User: The target is Glyoxalase-like domain-containing protein.

Target sequence: MLHHISIGVRDLALASEFYDAALGALGFRRVFEDDTATGYGLEEDKDLLCLKLRPDATPPGAGFHLAFAAPTRAAVDAFHAEALRVGGKDNGAPGLREDYGDHYYAAFLVDPDGHHIEAVINRPLA

Starting minibinder: SYNVDFSNMTMDEAYDVFSDLYNNDPEYAAEFERRIDAYLKEYGGGVEVEYGPDESVMKPFFFMLFDAIKRVFAPQ

The predicted pose of the binder on its target:
Amino acid sequence: MLHHISIGVRDLALASEFYDAALGALGFRRVFEDDTATGYGLEEDKDLLCLKLRPDATPPGAGFHLAFAAPTRAAVDAFHAEALRVGGKDNGAPGLREDYGDHYYAAFLVDPDGHHIEAVINRPLA
Amino acid sequence: SYNVDFSNMTMDEAYDVFSDLYNNDPEYAAEFERRIDAYLKEYGGGVEVEYGPDESVMKPFFFMLFDAIKRVFAPQ
Repeated sequence: MLHHISIGVRDLALASEFYDAALGALGFRRVFEDDTATGYGLEEDKDLLCLKLRPDATPPGAGFHLAFAAPTRAAVDAFHAEALRVGGKDNGAPGLREDYGDHYYAAFLVDPDGHHIEAVINRPLA
Repeated sequence: SYNVDFSNMTMDEAYDVFSDLYNNDPEYAAEFERRIDAYLKEYGGGVEVEYGPDESVMKPFFFMLFDAIKRVFAPQ
């Protein structure tokens, strides 16, 4: 299946616990797993992010990150809180990013392998 | 030119421009994939992209890479 993003992780069990918590807050779930990979998605059989076991994985280069759409501001808050509970690192607490626009509400994390990730909702409040 | 400035667009506007070009211009689609793969090889730290025909995942996919897409297609 050729329609997803793969990232390398050094400890698949640890990374899967992290992404279960962080992406679970956004409505993602595991849609595939085996001894070497865990896939996350929004719909059955449609993985969007695949963790692949790579014992020599390295962090991404400067400025690169992956962004995940959040359905609500509360989901952004939960993404950040749940990830910190399971070993993620804070890289920007939930809040408005006014230099990105009037409605850009986001949180930023570093995963256990050093990958930079963001959850964001960019919509006016109802 | 394939250099589209996405930086001043909303996500929905940027995706609409992208999806029209990607689905209807095979040369744009090939160039998009080439540039993204090259960028990730140099800066992505082992991040890999696998492309597929399923339109239902294209918008989430575009969103996840939007920062890279903005950099790769920025006017020089």

Model: All structures here are modelled, so every effect on binding is a prediction rather than a measurement.

User: The first candidate changes F to V at position 61, in the binder's third helix, where F61 rests on target I5. Is predicted binding up, down or flat?

Model: Up, making this the current lead. V61 touches target L2, H3 and I5, while binder Y22 and Y51 reach target M1. The smaller side chain may let the binder settle closer.

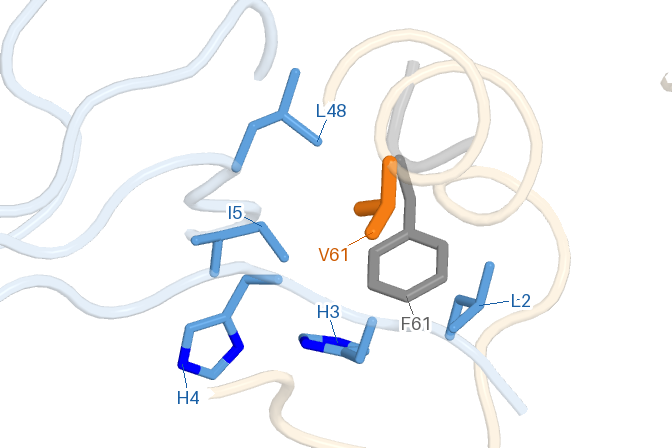
F (gray) to V (orange) at position 61, with target L2, H3 and I5 in blue. In every panel, a dashed line is a polar contact in that particular model; only those that persist from model to model count as bonds in the text.

User: Binder loop residue G46 grazes target S6 and G8. How does G to Q at position 46 affect the favorability of binding?

Model: It is predicted to be about the same, so the current lead stays. Q46 forms a backbone hydrogen bond with target G8 and touches A57, without evident benefit.

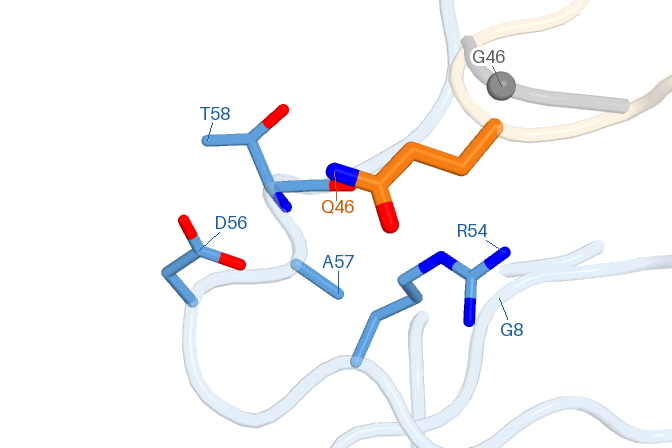
G to Q at position 46, near target G8 and A57.

User: Would binding suffer with E to K at position 48 and D to F at position 54? Binder E48 pairs backbones with target S6, and D54 salt-bridges target K46.

Model: Yes, predicted binding suffers greatly, and no reliable pose emerges. Removing acids near the target's basic residues may be responsible, though neither substitution is isolated.

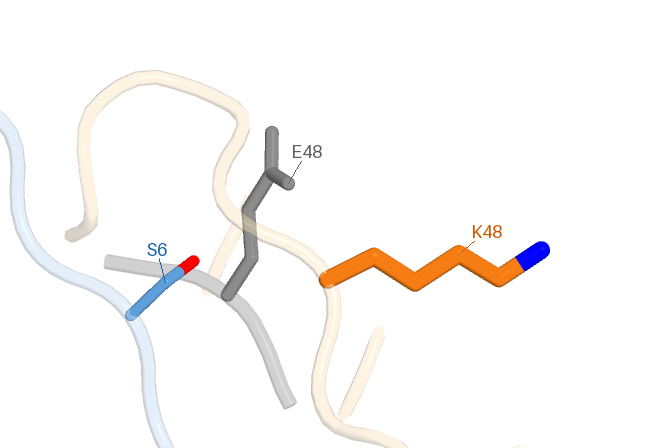
E to K at position 48, overlaid on the earlier pose beside target S6.

User: Judge L to V at position 40 with V to E at position 49, where the old residues contact target F64 and I5, respectively. Does binding drop?

Model: Yes, it drops sharply in the prediction, leaving the binder's placement uncertain. A charge against hydrophobic target I5 could be costly, as could a shorter side chain at F64.

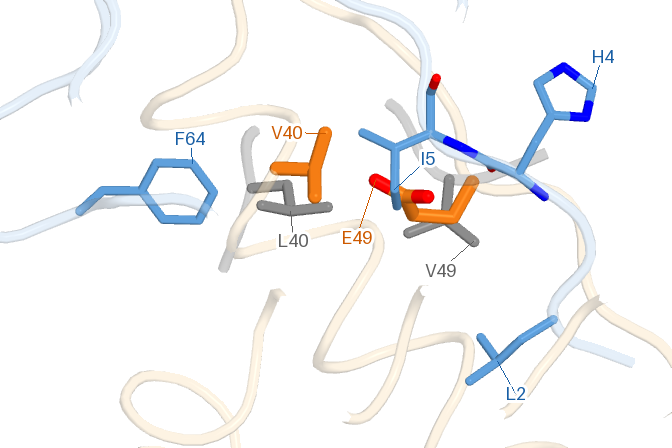
V to E at position 49 and L to V at position 40, overlaid on the earlier pose near target I5 and F64.

User: Should I prioritize F to W at position 62? Binder F62 leans on target L2.

Model: There is no particular reason to, as predicted binding is essentially unchanged. W62 only brushes L2, while binder V61 gains target H4, perhaps compensating. F62 stays.

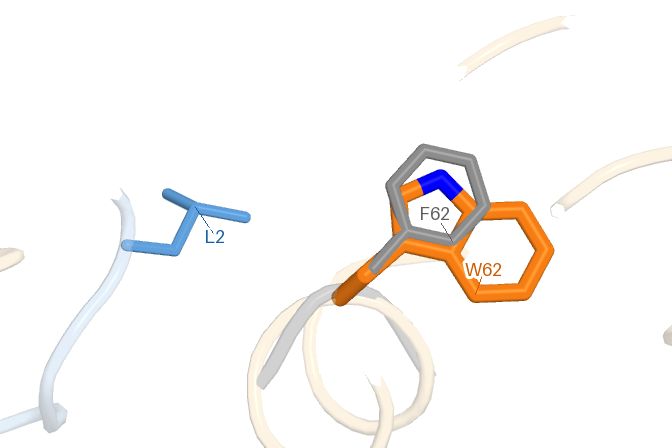
F to W at position 62, beside target L2.

User: Binder Y43 has a backbone hydrogen bond with target G61, and F62 contacts target L2. Up, down or flat for Y to H at position 43 with F to Y at position 62?

Model: Predicted binding is up, and both substitutions enter the current lead. H43 only skims target G61, G63 and F64, while Y62 keeps L2. Binder G46 gains a backbone bond to target G8, which may help, but neither substitution can be credited alone.

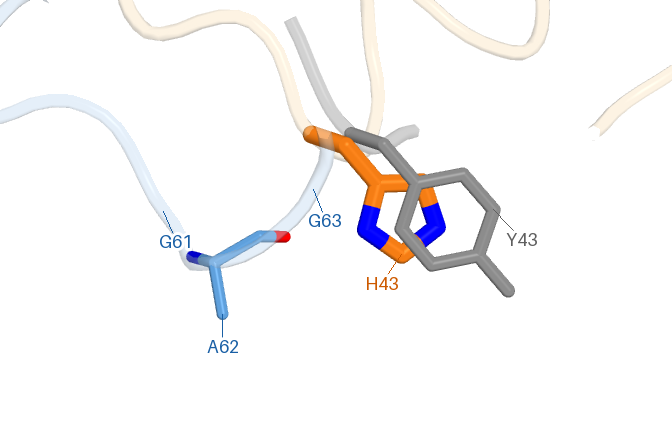
Y to H at position 43, near target G61, A62 and G63.

User: How does favorability respond to Y to A at position 62 with M to F at position 64? Binder Y62 touches target L2, while M64 nestles among target I5, L48, L49 and F68 and bonds to A67's backbone.

Model: It goes far down in the prediction. Binder F64 keeps methionine's partners, but A62 nearly loses target L2, and bonds to target S6, G8 and K52 disappear. Lost packing and a rigid ring in the pocket may both contribute.

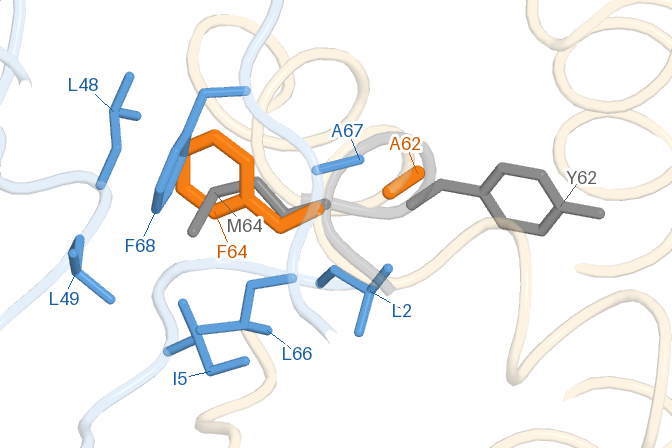
M to F at position 64 and Y to A at position 62, with target L2, I5, L48 and F68.

User: Would Y to I at position 51 hurt binding? Y51, on the binder's strand, lies against target M1 and L2.

Model: Yes, binding is expected to suffer. I51 keeps both partners, but binder Y62 loses target L2, suggesting that the ring at 51 helps organize this patch.

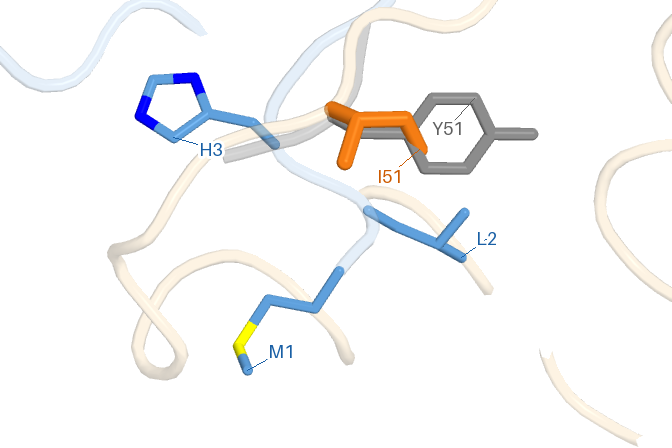
Y to I at position 51, beside target M1, L2 and H3.

User: Judge G to N at position 45, E to L at position 48, S to Q at position 56 and M to A at position 64 together. Binder G45 skims target T58 through G61 and H115, E48 pairs with target S6, S56 bonds to target K46, and M64 fills its pocket. Does binding drop?

Model: Yes, predicted binding drops steeply, with no dependable pose. Emptying the hydrophobic pocket is a plausible cause, but the substitutions cannot be separated.

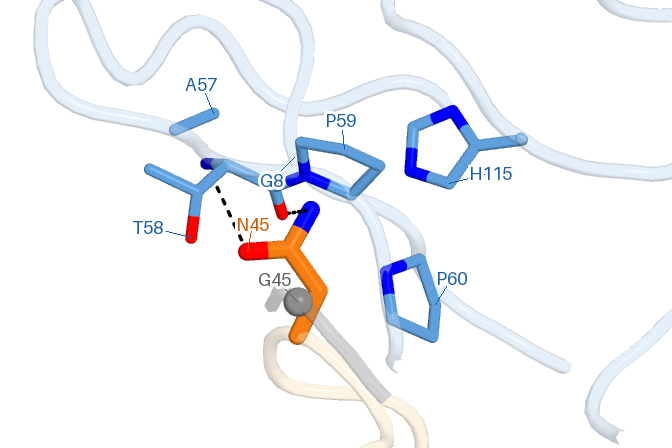
G to N at position 45, near target T58, P59, P60 and H115.

User: Should I prioritize G to Q at position 45 with M to F at position 64, replacing the same loop glycine and pocket methionine?

Model: No, deprioritize it, because predicted binding falls. Q45 hydrogen-bonds to target T58 and binder F64 retains the pocket contacts, but binder G46 and V47 lose target G8 and I7. The strand's start may be disturbed.

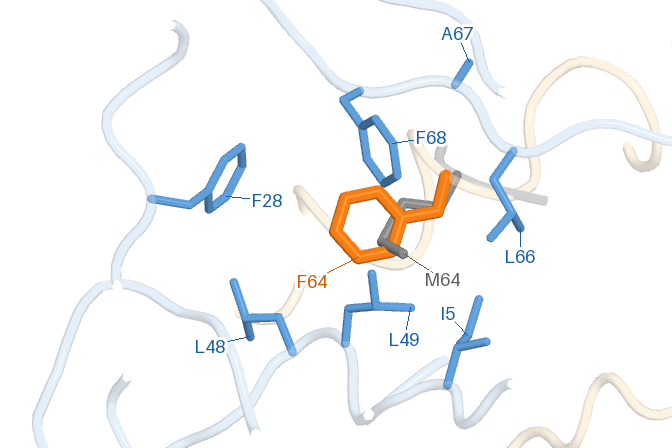
M to F at position 64, among target I5, L48, L49 and F68.

User: Up, down or flat for G to M at position 45 with G to S at position 52? Binder G45 grazes the target's T58 loop, and G52 pairs backbones with target M1.

Model: Down, by prediction. M45 touches target T58, and S52 keeps M1 and adds H3, but binder D67 loses contacts with target F64 and H65. Either glycine may provide useful flexibility.

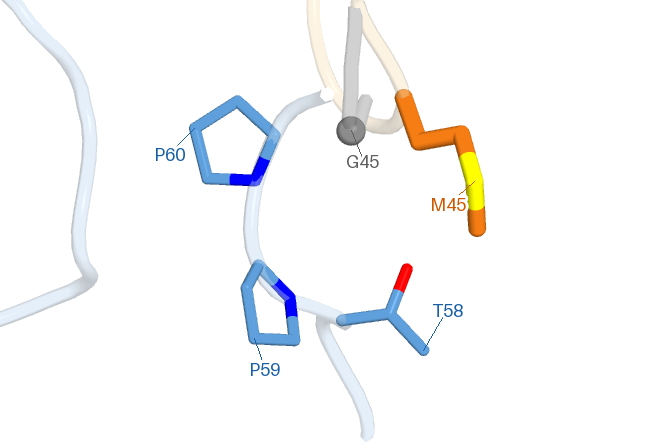
G to M at position 45, beside target T58, P59 and P60.

User: Consider E to Y at position 50, M to W at position 58, V to I at position 61 and L to V at position 65. Binder E50 bonds to target H3, H4, S6 and K52, while the others cover target M1 through I5. How is favorability affected?

Model: Computed favorability goes down substantially. The new residues keep most partners, but Y50 loses target S6 and trades the K52 salt bridge for a hydrogen bond. That may matter, as may the reshaped helix packing.

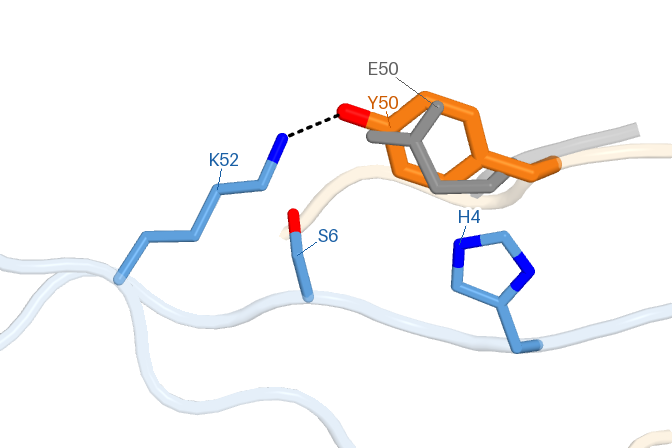
E to Y at position 50, with target H4, S6 and K52.

User: Would binding suffer from G to D at position 46 alone? Binder G46 bonds to target G8's backbone.

Model: Yes, modelled binding suffers. D46 keeps that bond, salt-bridges target R54 and engages A57 and T58, but binder D67 loses its hold on target F64 and H65. Those losses may outweigh the local gains.

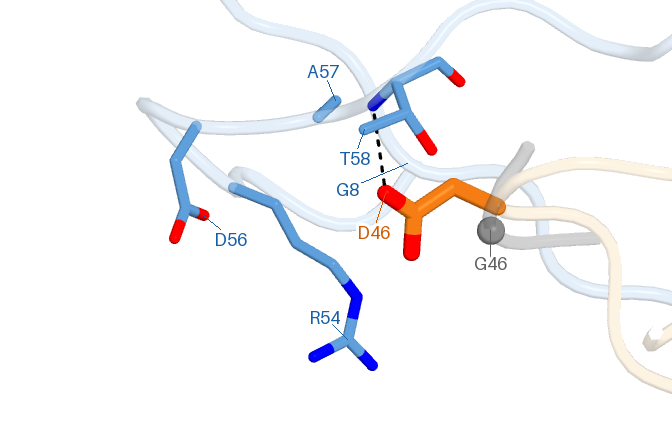
G to D at position 46, near target G8, R54, A57 and T58.

User: Judge F to I at position 63, whose ring lies on target A67, F68, A69 and V120. Does binding drop?

Model: Yes, predicted binding drops heavily, and the binder cannot be placed reliably. This strand surface probably suits a broad, flat ring better than a branched side chain.

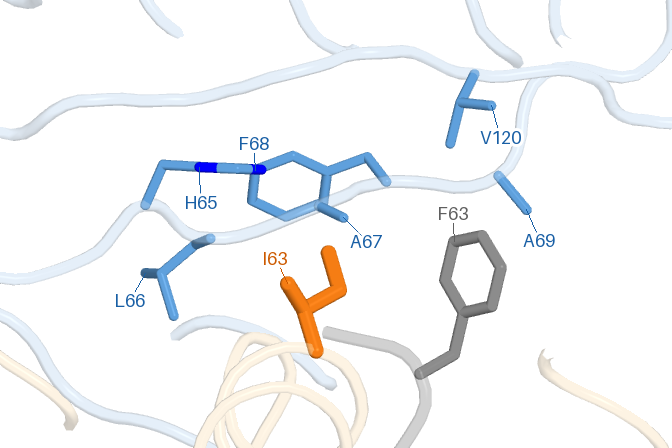
F to I at position 63, overlaid on the earlier pose near target A67, F68, A69 and V120.

User: Does V to R at position 57 deserve priority? Binder V57 sits against target H3 and L48.

Model: No, predicted binding falls a long way, with no trustworthy pose. In the current lead, a long, charged side chain may be hard to accommodate here.

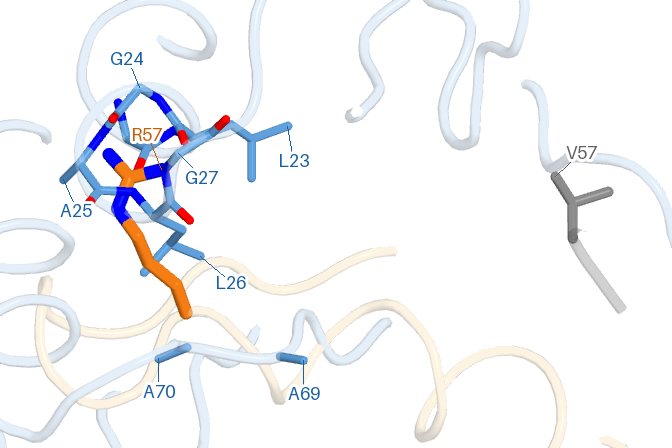
V to R at position 57, overlaid on the earlier pose, with target A22 through G27, A69 and A70.

User: Up, down or flat for N to L at position 23, H to Y at position 43, G to D at position 46 and V to R at position 57? Binder N23 has no steady contact, H43 skims the target's G61 loop, G46 bonds to target G8, and V57 touches target H3 and L48.

Model: Far up in the prediction, so this becomes the current lead. L23 meets target M1, Y43 regains the backbone bond to target G61, and D46 engages target G8, R54, A57 and T58. R57 salt-bridges target D47 and hydrogen-bonds to the backbones of H3, D45 and D47.

D46 and R57 each hurt alone, so their effects appear to depend on context. The combination may seat the binder so that both charges find partners, but no single substitution earns the credit.

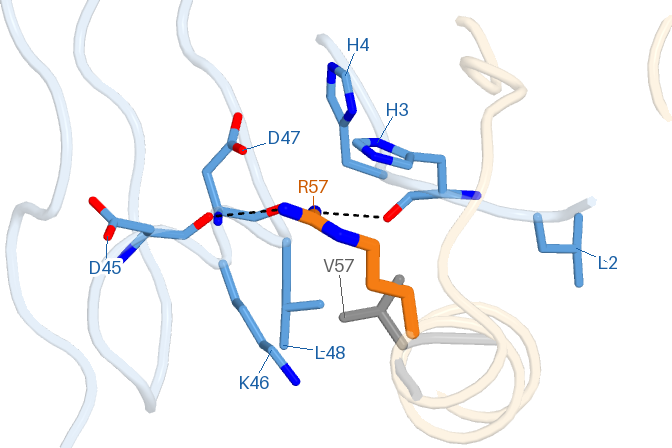
V to R at position 57, among target H3, D45, K46 and D47.

User: Which candidate ranks best overall?

Model: That last one, with predicted binding far above the start. It differs by carrying L23, D46, R57, V61 and Y62.

Final sequence: SYNVDFSNMTMDEAYDVFSDLYLNDPEYAAEFERRIDAYLKEYGGDVEVEYGPDESRMKPVYFMLFDAIKRVFAPQ

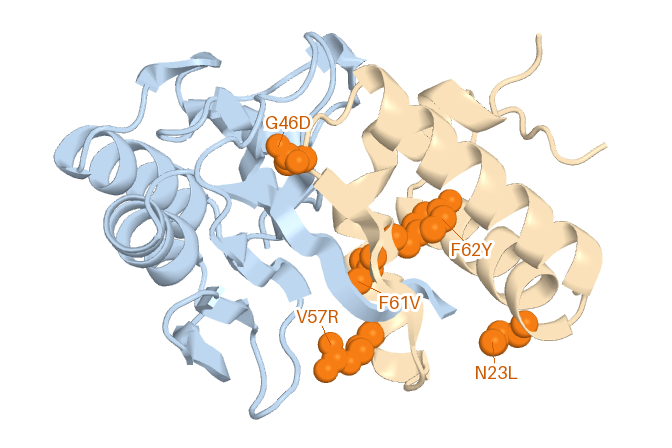
The final complex, with the target pale blue, the binder pale orange and side chains differing from the start as orange spheres.

User: What does this target want from a binder?

Model: The predictions favor backbone pairing of binder positions 46 to 52 along target M1 to G8, with hydrophobic V47 and V49, and acidic E48 and E50 facing target R54 and K52. On the binder's third helix, they favor compact V61, aromatic residues at 62 and 63, and flexible, hydrophobic M64. Binder L23 and Y51 cover target M1, while Y39 and L40 cover target F64.

Binder D46 and R57 are favored together alongside L23 and Y43, but not singly. The predictions discourage replacing the rings at 51 or 63 with isoleucine. Less certainly, since these substitutions come in combinations, they discourage a charge at 49, losing the acids at 48, 50 or 54, and replacing G45, G52 or M64. Extra local contacts alone do not ensure better predicted binding.